# Single swaps in a nanobody against a 3D domain-containing protein

The target is a 3D domain-containing protein from the Bacillus cereus group, or possibly one domain of it.

Target sequence: SAVKGNSGYKYDAQNFNIIDGTTDGWLKVQTWEGDKWLNMNEENESVEFYVESTAYSVEKSSPSERITAAGIDIGKNPNIKLIAVDPKVIPLRTKVYVDGYGEAIAGDTGGAIKGKKIDVLFPTDKEARQWGRKTVKIRILK

Starting nanobody, numbered sequentially along the chain: QVQLVETGGGLVQPGGSLRLSCTASGFTFSLYGMTWYRQAPGKQRELVAVIDNAGEVTNYTDSVRGRFTISRDNTKNMVYLQMNSLKPEDTAVYYCNVKNFDSWGQGTQVTVSS

Predicted complex (target, then binder):
Amino acid sequence: SAVKGNSGYKYDAQNFNIIDGTTDGWLKVQTWEGDKWLNMNEENESVEFYVESTAYSVEKSSPSERITAAGIDIGKNPNIKLIAVDPKVIPLRTKVYVDGYGEAIAGDTGGAIKGKKIDVLFPTDKEARQWGRKTVKIRILK
Amino acid sequence: QVQLVETGGGLVQPGGSLRLSCTASGFTFSLYGMTWYRQAPGKQRELVAVIDNAGEVTNYTDSVRGRFTISRDNTKNMVYLQMNSLKPEDTAVYYCNVKNFDSWGQGTQVTVSS
């Protein structure tokens, strides 16, 4: 797998570890070709990969679970587009696009959410059940 | 292996203050948001305060908002909880962790006695 580099190329980045970063938008990723710095502010830098996705809901969250790992109160913002992630794969506060769900923020973590797995948030249990469990493409946004 | 060491608890009168500290190791601290939890005897552990990975966003359960302040130092792998205007209902063992990690420290006891 590779992280998308330049000239609009897409790499199939199935496995990478984020091993460092800066506040001005650089990420250091561990790839099969070695460590690389990516400037996520550059138009040509993109990371896309497939994840297993489940869903959860504000409706089924206990009061103590309504403040997420990134400090977001989903009880007060129940329509927020938010996913739970493994931060070693998708850093918290990262903006993403999840096929079938839309633009979202990586705003939470979960005990079962490790590796290339995400949990997408819906306001209601019905919506979460309709999402089900499936493989979806995710793109890291700038 | 993840290790979390909480310190700074003690016995304090209502209206008093304490500052809790948490030292974390065994994971890349700066990638994760950190959460203080507390657990009173016979009760479930509850979330108290959250700080994001960069220390830029904080949030609190309603019962402590305005009284407690969470902060972190990513150069030292530490997270802190400043607790002011303490009340008897704040009495609990306090723990720090990454949300939903399975490893827990021993916690630090805070007792607010009227």
């Amino acid at each position: 797998s590779a992280v998308k580099g330049n000239s609009g190329y897409k790499y199939d980045a199935q496995n990478f570890n984020i091993i460092d970063g800066t506040t001005d938008g650089w990420l250091k990723v561990q790839t099969w070709e070695g460590d690389k710095w990516l400037n996520m502010n550059e138009e040509n830098e993109s990371v896309e990969f497939y994840v297993e996705s489940t869903a959860y809901s504000v409706e089924k969250s206990s009061p103590s679970e309504r403040i997420t790992a990134a400090g977001i109160d989903i009880g007060k913002n129940p329509n927020i587009k938010l996913i739970a992630v493994d931060p070693k794969v998708i850093p918290l506060r990262t903006k993403v696009y999840v096929d079938g769900y839309g633009e979202a923020i990586a705003g939470d973590t979960g005990g079962a959410i490790k590796g290339k797995k995400i949990d997408v948030l819906f306001p209601t249990d019905k919506e979460a059940r309709q999402w089900g469990r499936k493989t979806v493409k995710i793109r890291i946004l700038k | 292996q993840v290790q979390l060491v909480e310190t700074g608890g003690g016995l304090v009168q209502p209206g008093g203050s304490l500052r809790l500290s948490c030292t974390a190791s065994g994971f890349t601290f700066s990638l994760y948001g950190m959460t203080w939890y507390r657990q009173a005897p016979g009760k479930q552990r509850e979330l108290v305060a959250v700080i994001d990975n960069a220390g830029e966003v904080t949030n609190y359960t309603d019962s402590v908002r305005g009284r407690f302040t969470i902060s972190r130092d990513n150069t030292k792998n530490m997270v802190y909880l400043q607790m002011n205007s303490l009340k008897p209902e704040d009495t609990a063992v306090y723990y720090c962790n990454v949300k939903n990690f399975d490893s827990w420290g021993q916690g630090t006891q805070v007792t607010v006695s009227s």

All structures and effects described here come from computational prediction rather than measurement, and real binding may differ.

## CDR1 and CDR2 near target P87, L92 and R93

The first trial makes the swap L31->I in the nanobody's CDR1, where leucine only grazes target P87 and L92. Predicted affinity increases. I31 packs against target P87 and K88, although binder V57 loses its contact with target G71. The two side chains are the same size, so isoleucine's branching probably fits this loop better. I31 enters the parent sequence, the best design so far, on which each new trial is built.

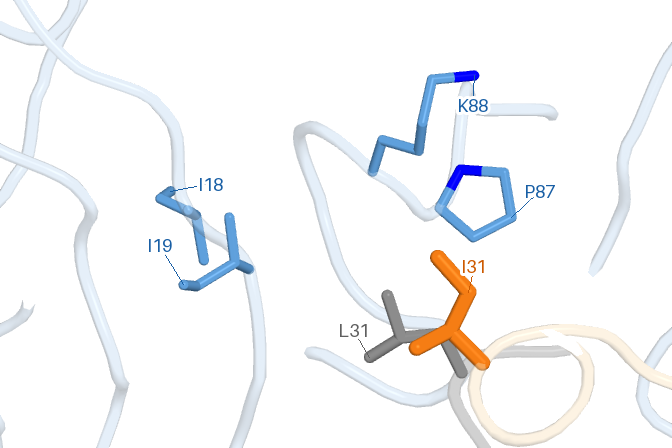
L31->I near target P87 and K88, with the old side chain in gray, the new one in orange and target residues in blue. Each close-up shows one of several predicted models, with close polar atoms joined by dashes; a bond that most other predictions lack is treated as absent in the text.

In CDR2, N53->S shortens a side chain that lightly touches target L92. The variant is expected to be a much weaker binder, and it cannot be placed reliably on the target. So slight a contact does not explain the loss, though asparagine may help shape the loop.

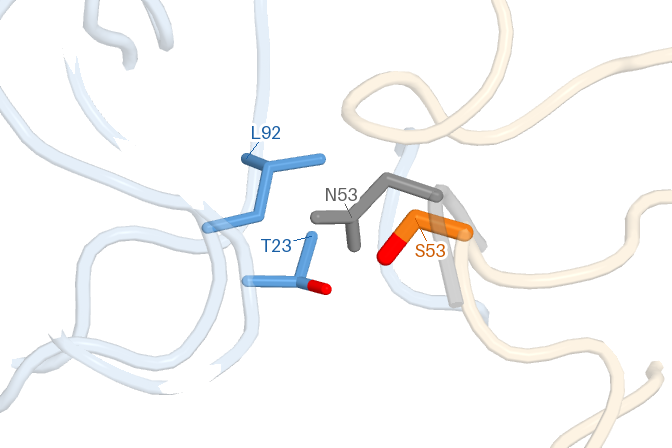
N53->S with target T23 and L92.

A54->I enlarges the neighboring residue, which has no consistent contact with the target. This swap is expected to enhance affinity. I54 packs on target T23 and R93, and binder V57 regains target G71, while binder K99 loses a backbone hydrogen bond to target T109. The longer nonpolar side chain likely covers surface that alanine cannot reach. I54 is carried forward.

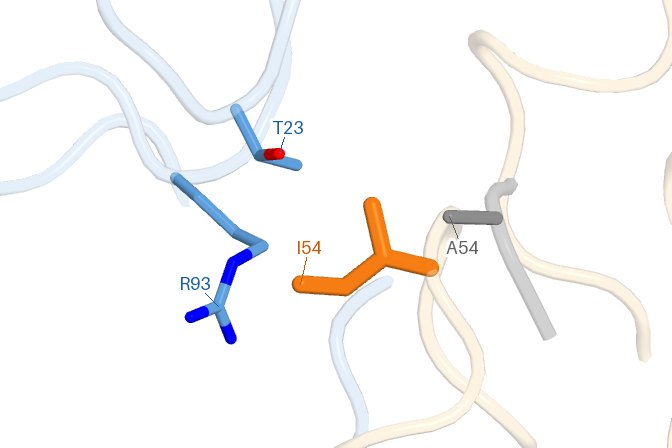
A54->I with target T23 and R93.

D52->N removes the charge from a CDR2 residue that packs on target A70 and forms a salt bridge with target R93. Predicted affinity decreases sharply. N52 still touches A70, but its salt bridge is gone, as is the one from binder E56 to R93. Binder K99 recovers its bond to target T109 and loses contact with target A69. Since the shape changes so little, the negative charge is probably what matters.

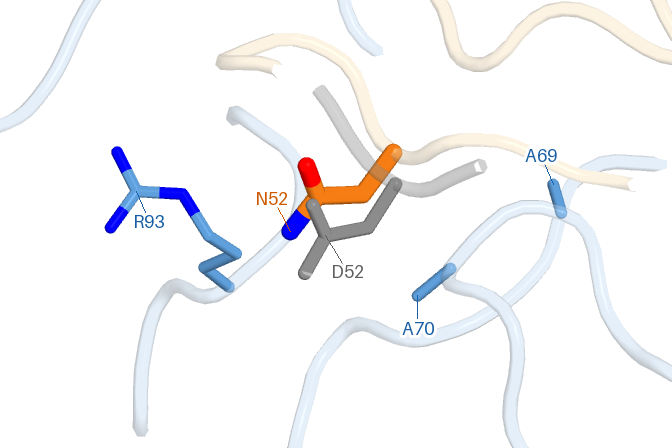
D52->N with target A69, A70 and R93.

## CDR2 along the target loop from I67 to G71

T58->F puts an aromatic ring in place of a threonine that just brushes target G71. The swap is expected to reduce affinity greatly, and no dependable binding arrangement emerges. The original contact is too marginal to explain this.

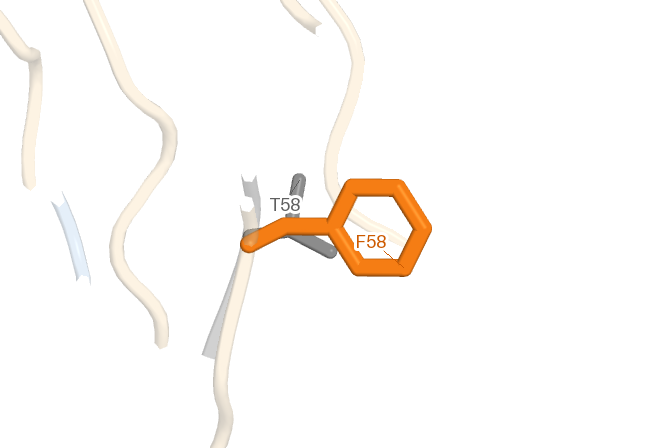
T58->F, with no target residue close enough to be drawn.

N59->K replaces an asparagine that packs on target I67 and G71 and hydrogen-bonds to the G71 backbone. A far weaker binder is expected, with an uncertain position on the target. A long, charged lysine probably cannot reproduce the close fit of the short amide against the backbone.

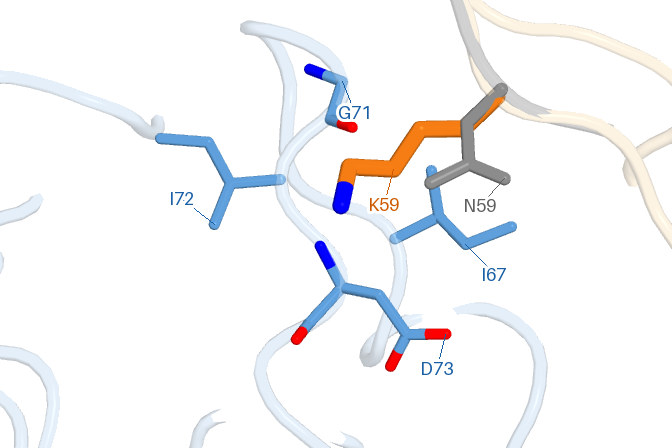
N59->K, laid onto the parent's pose, with target I67, G71, I72 and D73.

V50->L lengthens a side chain that rests on target I67, A69 and G71. Predicted affinity falls steeply, and the complex is no longer modelled with confidence. Both residues are hydrophobic, which suggests that the space against this loop suits valine's compact shape.

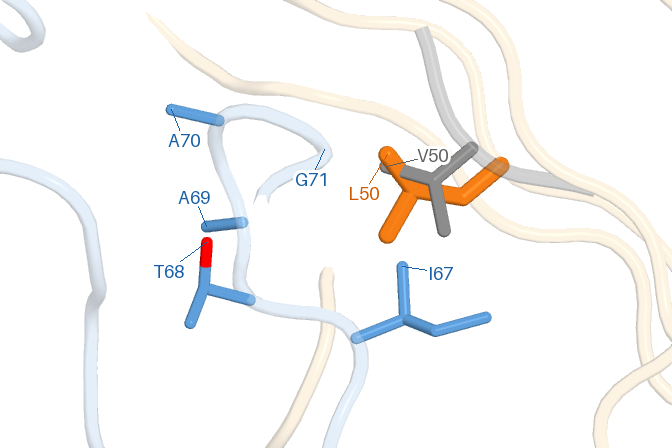
V50->L with target residues I67 through G71.

## CDR3 at the target loop from T109 to G111

N100->G removes a CDR3 side chain, at a position that hydrogen-bonds to the backbone of target T109 and packs on target G110 and G111. The result is expected to be a stronger binder. G100 only skims the two glycines, but binder K99 now packs on target E65 and D108 and forms a backbone hydrogen bond to T109, while giving up target A69. Glycine's small size and flexibility may let K99 settle more favorably. The parent sequence now carries I31, I54 and G100.

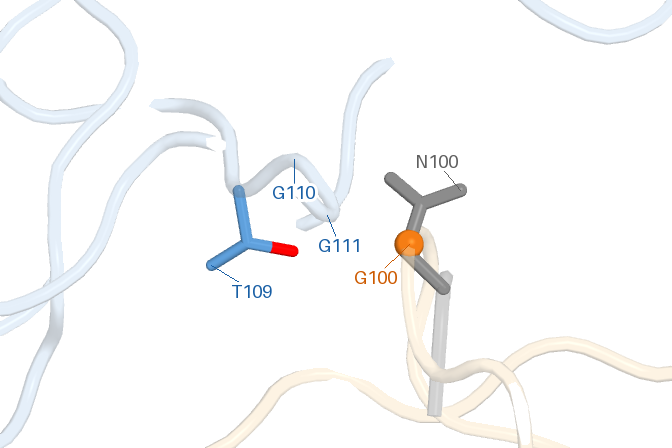
N100->G with target T109, G110 and G111.

## CDR1 and CDR2 around target A69, G71 and P87

V57->D introduces a charge where CDR2 packs on target G71. Predicted affinity drops markedly, and no reliable complex is obtained. Glycine offers no charged partner, so a carboxylate is probably a poor substitute for valine's nonpolar contact.

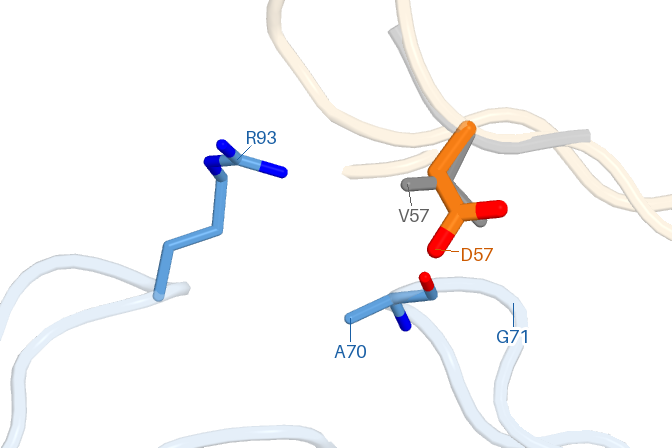
V57->D, laid onto the parent's pose, with target A70, G71 and R93.

G33->S adds a small polar side chain in CDR1, where glycine makes faint contact with target A69 and L92. The swap is expected to reduce affinity. S33 packs on A69 and hydrogen-bonds to its backbone, but binder V50, D52 and N53 lose their packing on target G71, A70 and L92, respectively. Even serine may hold CDR2 away from the target, costing more than the new bond provides.

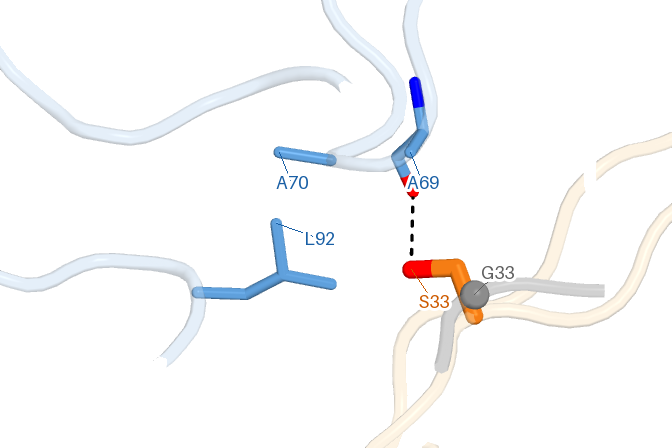
G33->S with target A69, A70 and L92.

V57->Y places a large ring at the binder position that rests on target G71. The variant is expected to be a much weaker binder. Y57 packs on target R93 instead of G71. Taken with the aspartate result, this suggests that the site needs a compact nonpolar side chain.

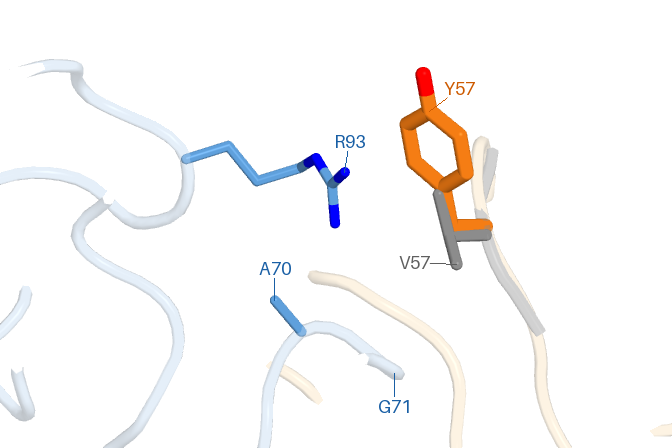
V57->Y with target A70, G71 and R93.

Y32->E exchanges a CDR1 ring that packs on target P87 for an acid. Predicted affinity decreases. E32 has only glancing contact with target P87, L92 and T109, and binder K99 no longer packs on target E65 and D108. Aromatic rings pack well against proline, and glutamate likely cannot supply that surface.

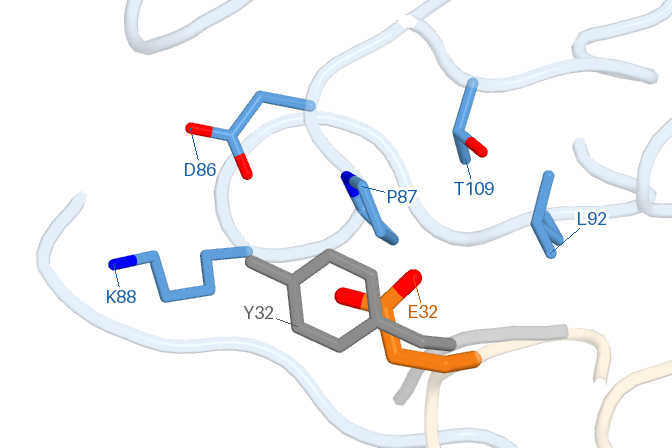
Y32->E with target D86, P87, K88, L92 and T109.

I31->V trims one carbon from the binder residue lying against target P87 and K88. A large reduction in affinity is expected. V31 keeps P87 but not K88. Leucine also lacks the K88 contact, so the site seems to favor isoleucine's combination of length and branching.

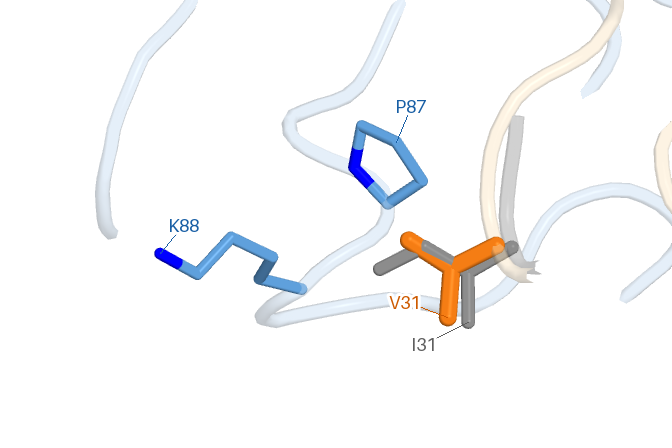
I31->V with target P87 and K88.

## CDR2 near target R93 and A69

E56->D shortens a binder acid that forms a salt bridge with target R93. Predicted affinity is essentially unchanged. D56 only just reaches R93, so this bridge appears dispensable, at least while D52 is present and position 56 stays acidic. The parent sequence keeps E56.

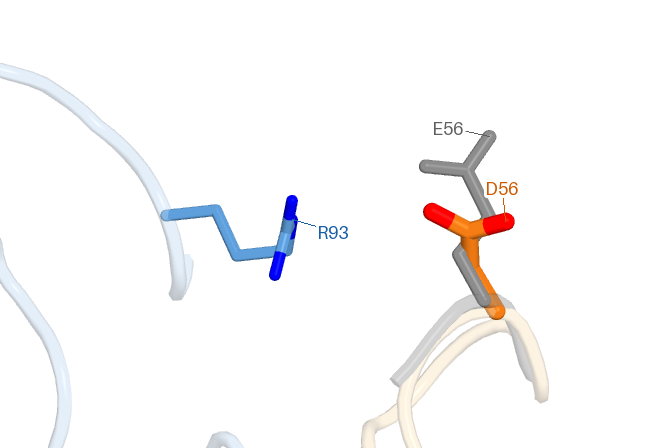
E56->D with target R93.

I51->F enlarges a binder residue that has marginal contact with target A69. The swap is expected to reduce affinity substantially. F51 makes no consistent target contact, a change too small to account for the result. This position usually faces the nanobody core, where a ring could distort CDR2.

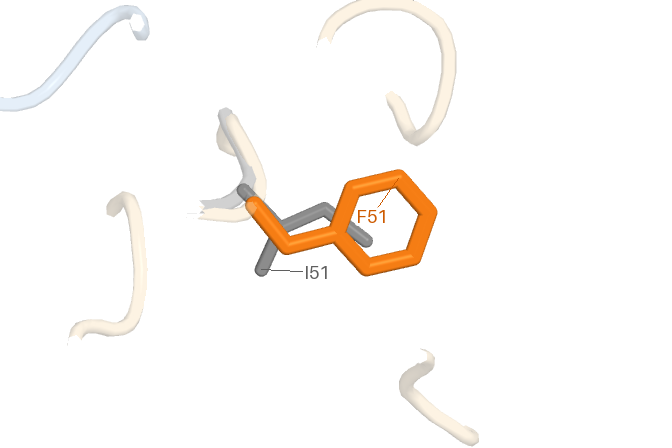
I51->F, with no target residue close enough to be drawn.

## CDR3 and CDR1 near target G110 and A69

G100->L adds a bulky nonpolar side chain where the binder skims target G110 and G111. Predicted affinity decreases greatly, and the nanobody's placement becomes uncertain. Glycine also outperforms asparagine here, consistent with a site that needs flexibility or has little spare room.

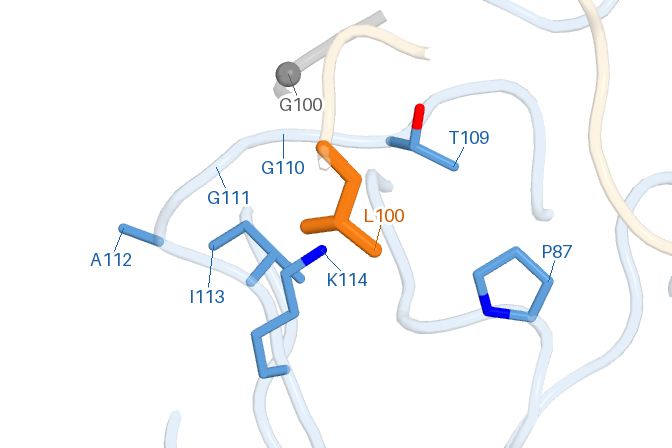
G100->L, laid onto the parent's pose, with target P87 and residues T109 through K114.

G33->E puts a long acidic side chain at the CDR1 position that grazes target A69 and L92. The variant is expected to be a far weaker binder, with no trustworthy fit to the target. The penalty grows from serine to glutamate, which points to crowding, perhaps compounded by burying a charge.

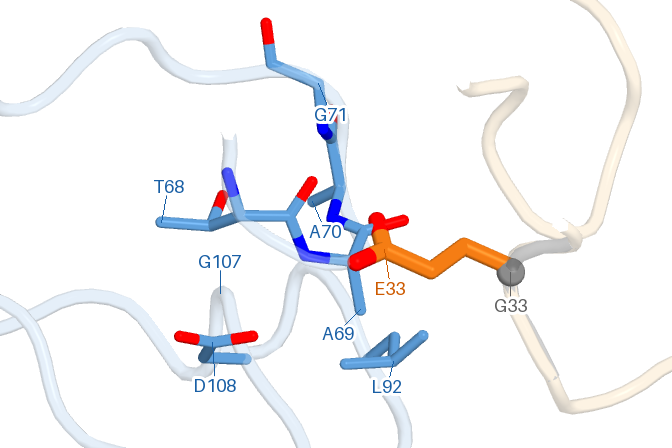
G33->E, laid onto the parent's pose, with target residues including A69, L92 and D108.

## The complex and the target's preferences

The best design combines L31->I, A54->I and N100->G. It is expected to be a much stronger binder than the starting nanobody, and its interface is predicted with moderate confidence.

Final sequence: QVQLVETGGGLVQPGGSLRLSCTASGFTFSIYGMTWYRQAPGKQRELVAVIDNIGEVTNYTDSVRGRFTISRDNTKNMVYLQMNSLKPEDTAVYYCNVKGFDSWGQGTQVTVSS

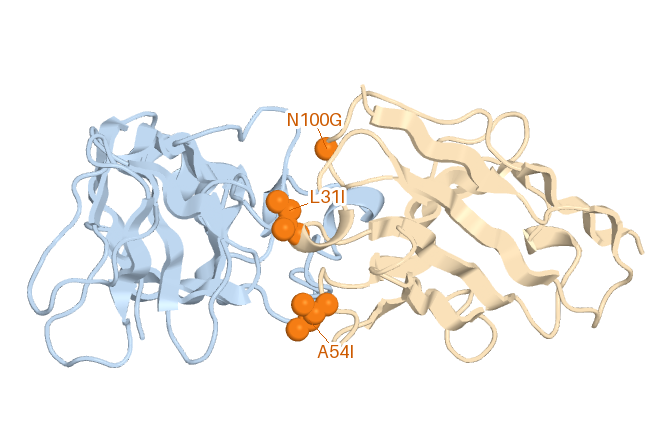
The whole final complex, with the target in pale blue, the binder in pale orange and the side chains that differ from the start as orange spheres.

The predictions favor a close fit along the target loop from I67 to G71, with compact nonpolar side chains at binder V50 and V57 and a short hydrogen-bonding amide at N59. At target P87 and K88, they favor isoleucine at binder position 31 and an aromatic ring at 32. Target R93 is best met by the negative charge of binder D52 and the nonpolar surface of I54, while position 56 accepts either acid.

Binder K99 forms a salt bridge with target D108 and hydrogen bonds to the backbone of target E65 and I67, and framework L47 packs on target S64 and I67. Neither is varied, so their importance is inferred from contacts alone.

Glycine is the favored residue at binder positions 33 and 100. The predictions argue against extra bulk at 50, 51, 57 and 58, aspartate at 57, lysine at 59, glutamate at 32, loss of the charge at 52, and shorter side chains at 31 and 53.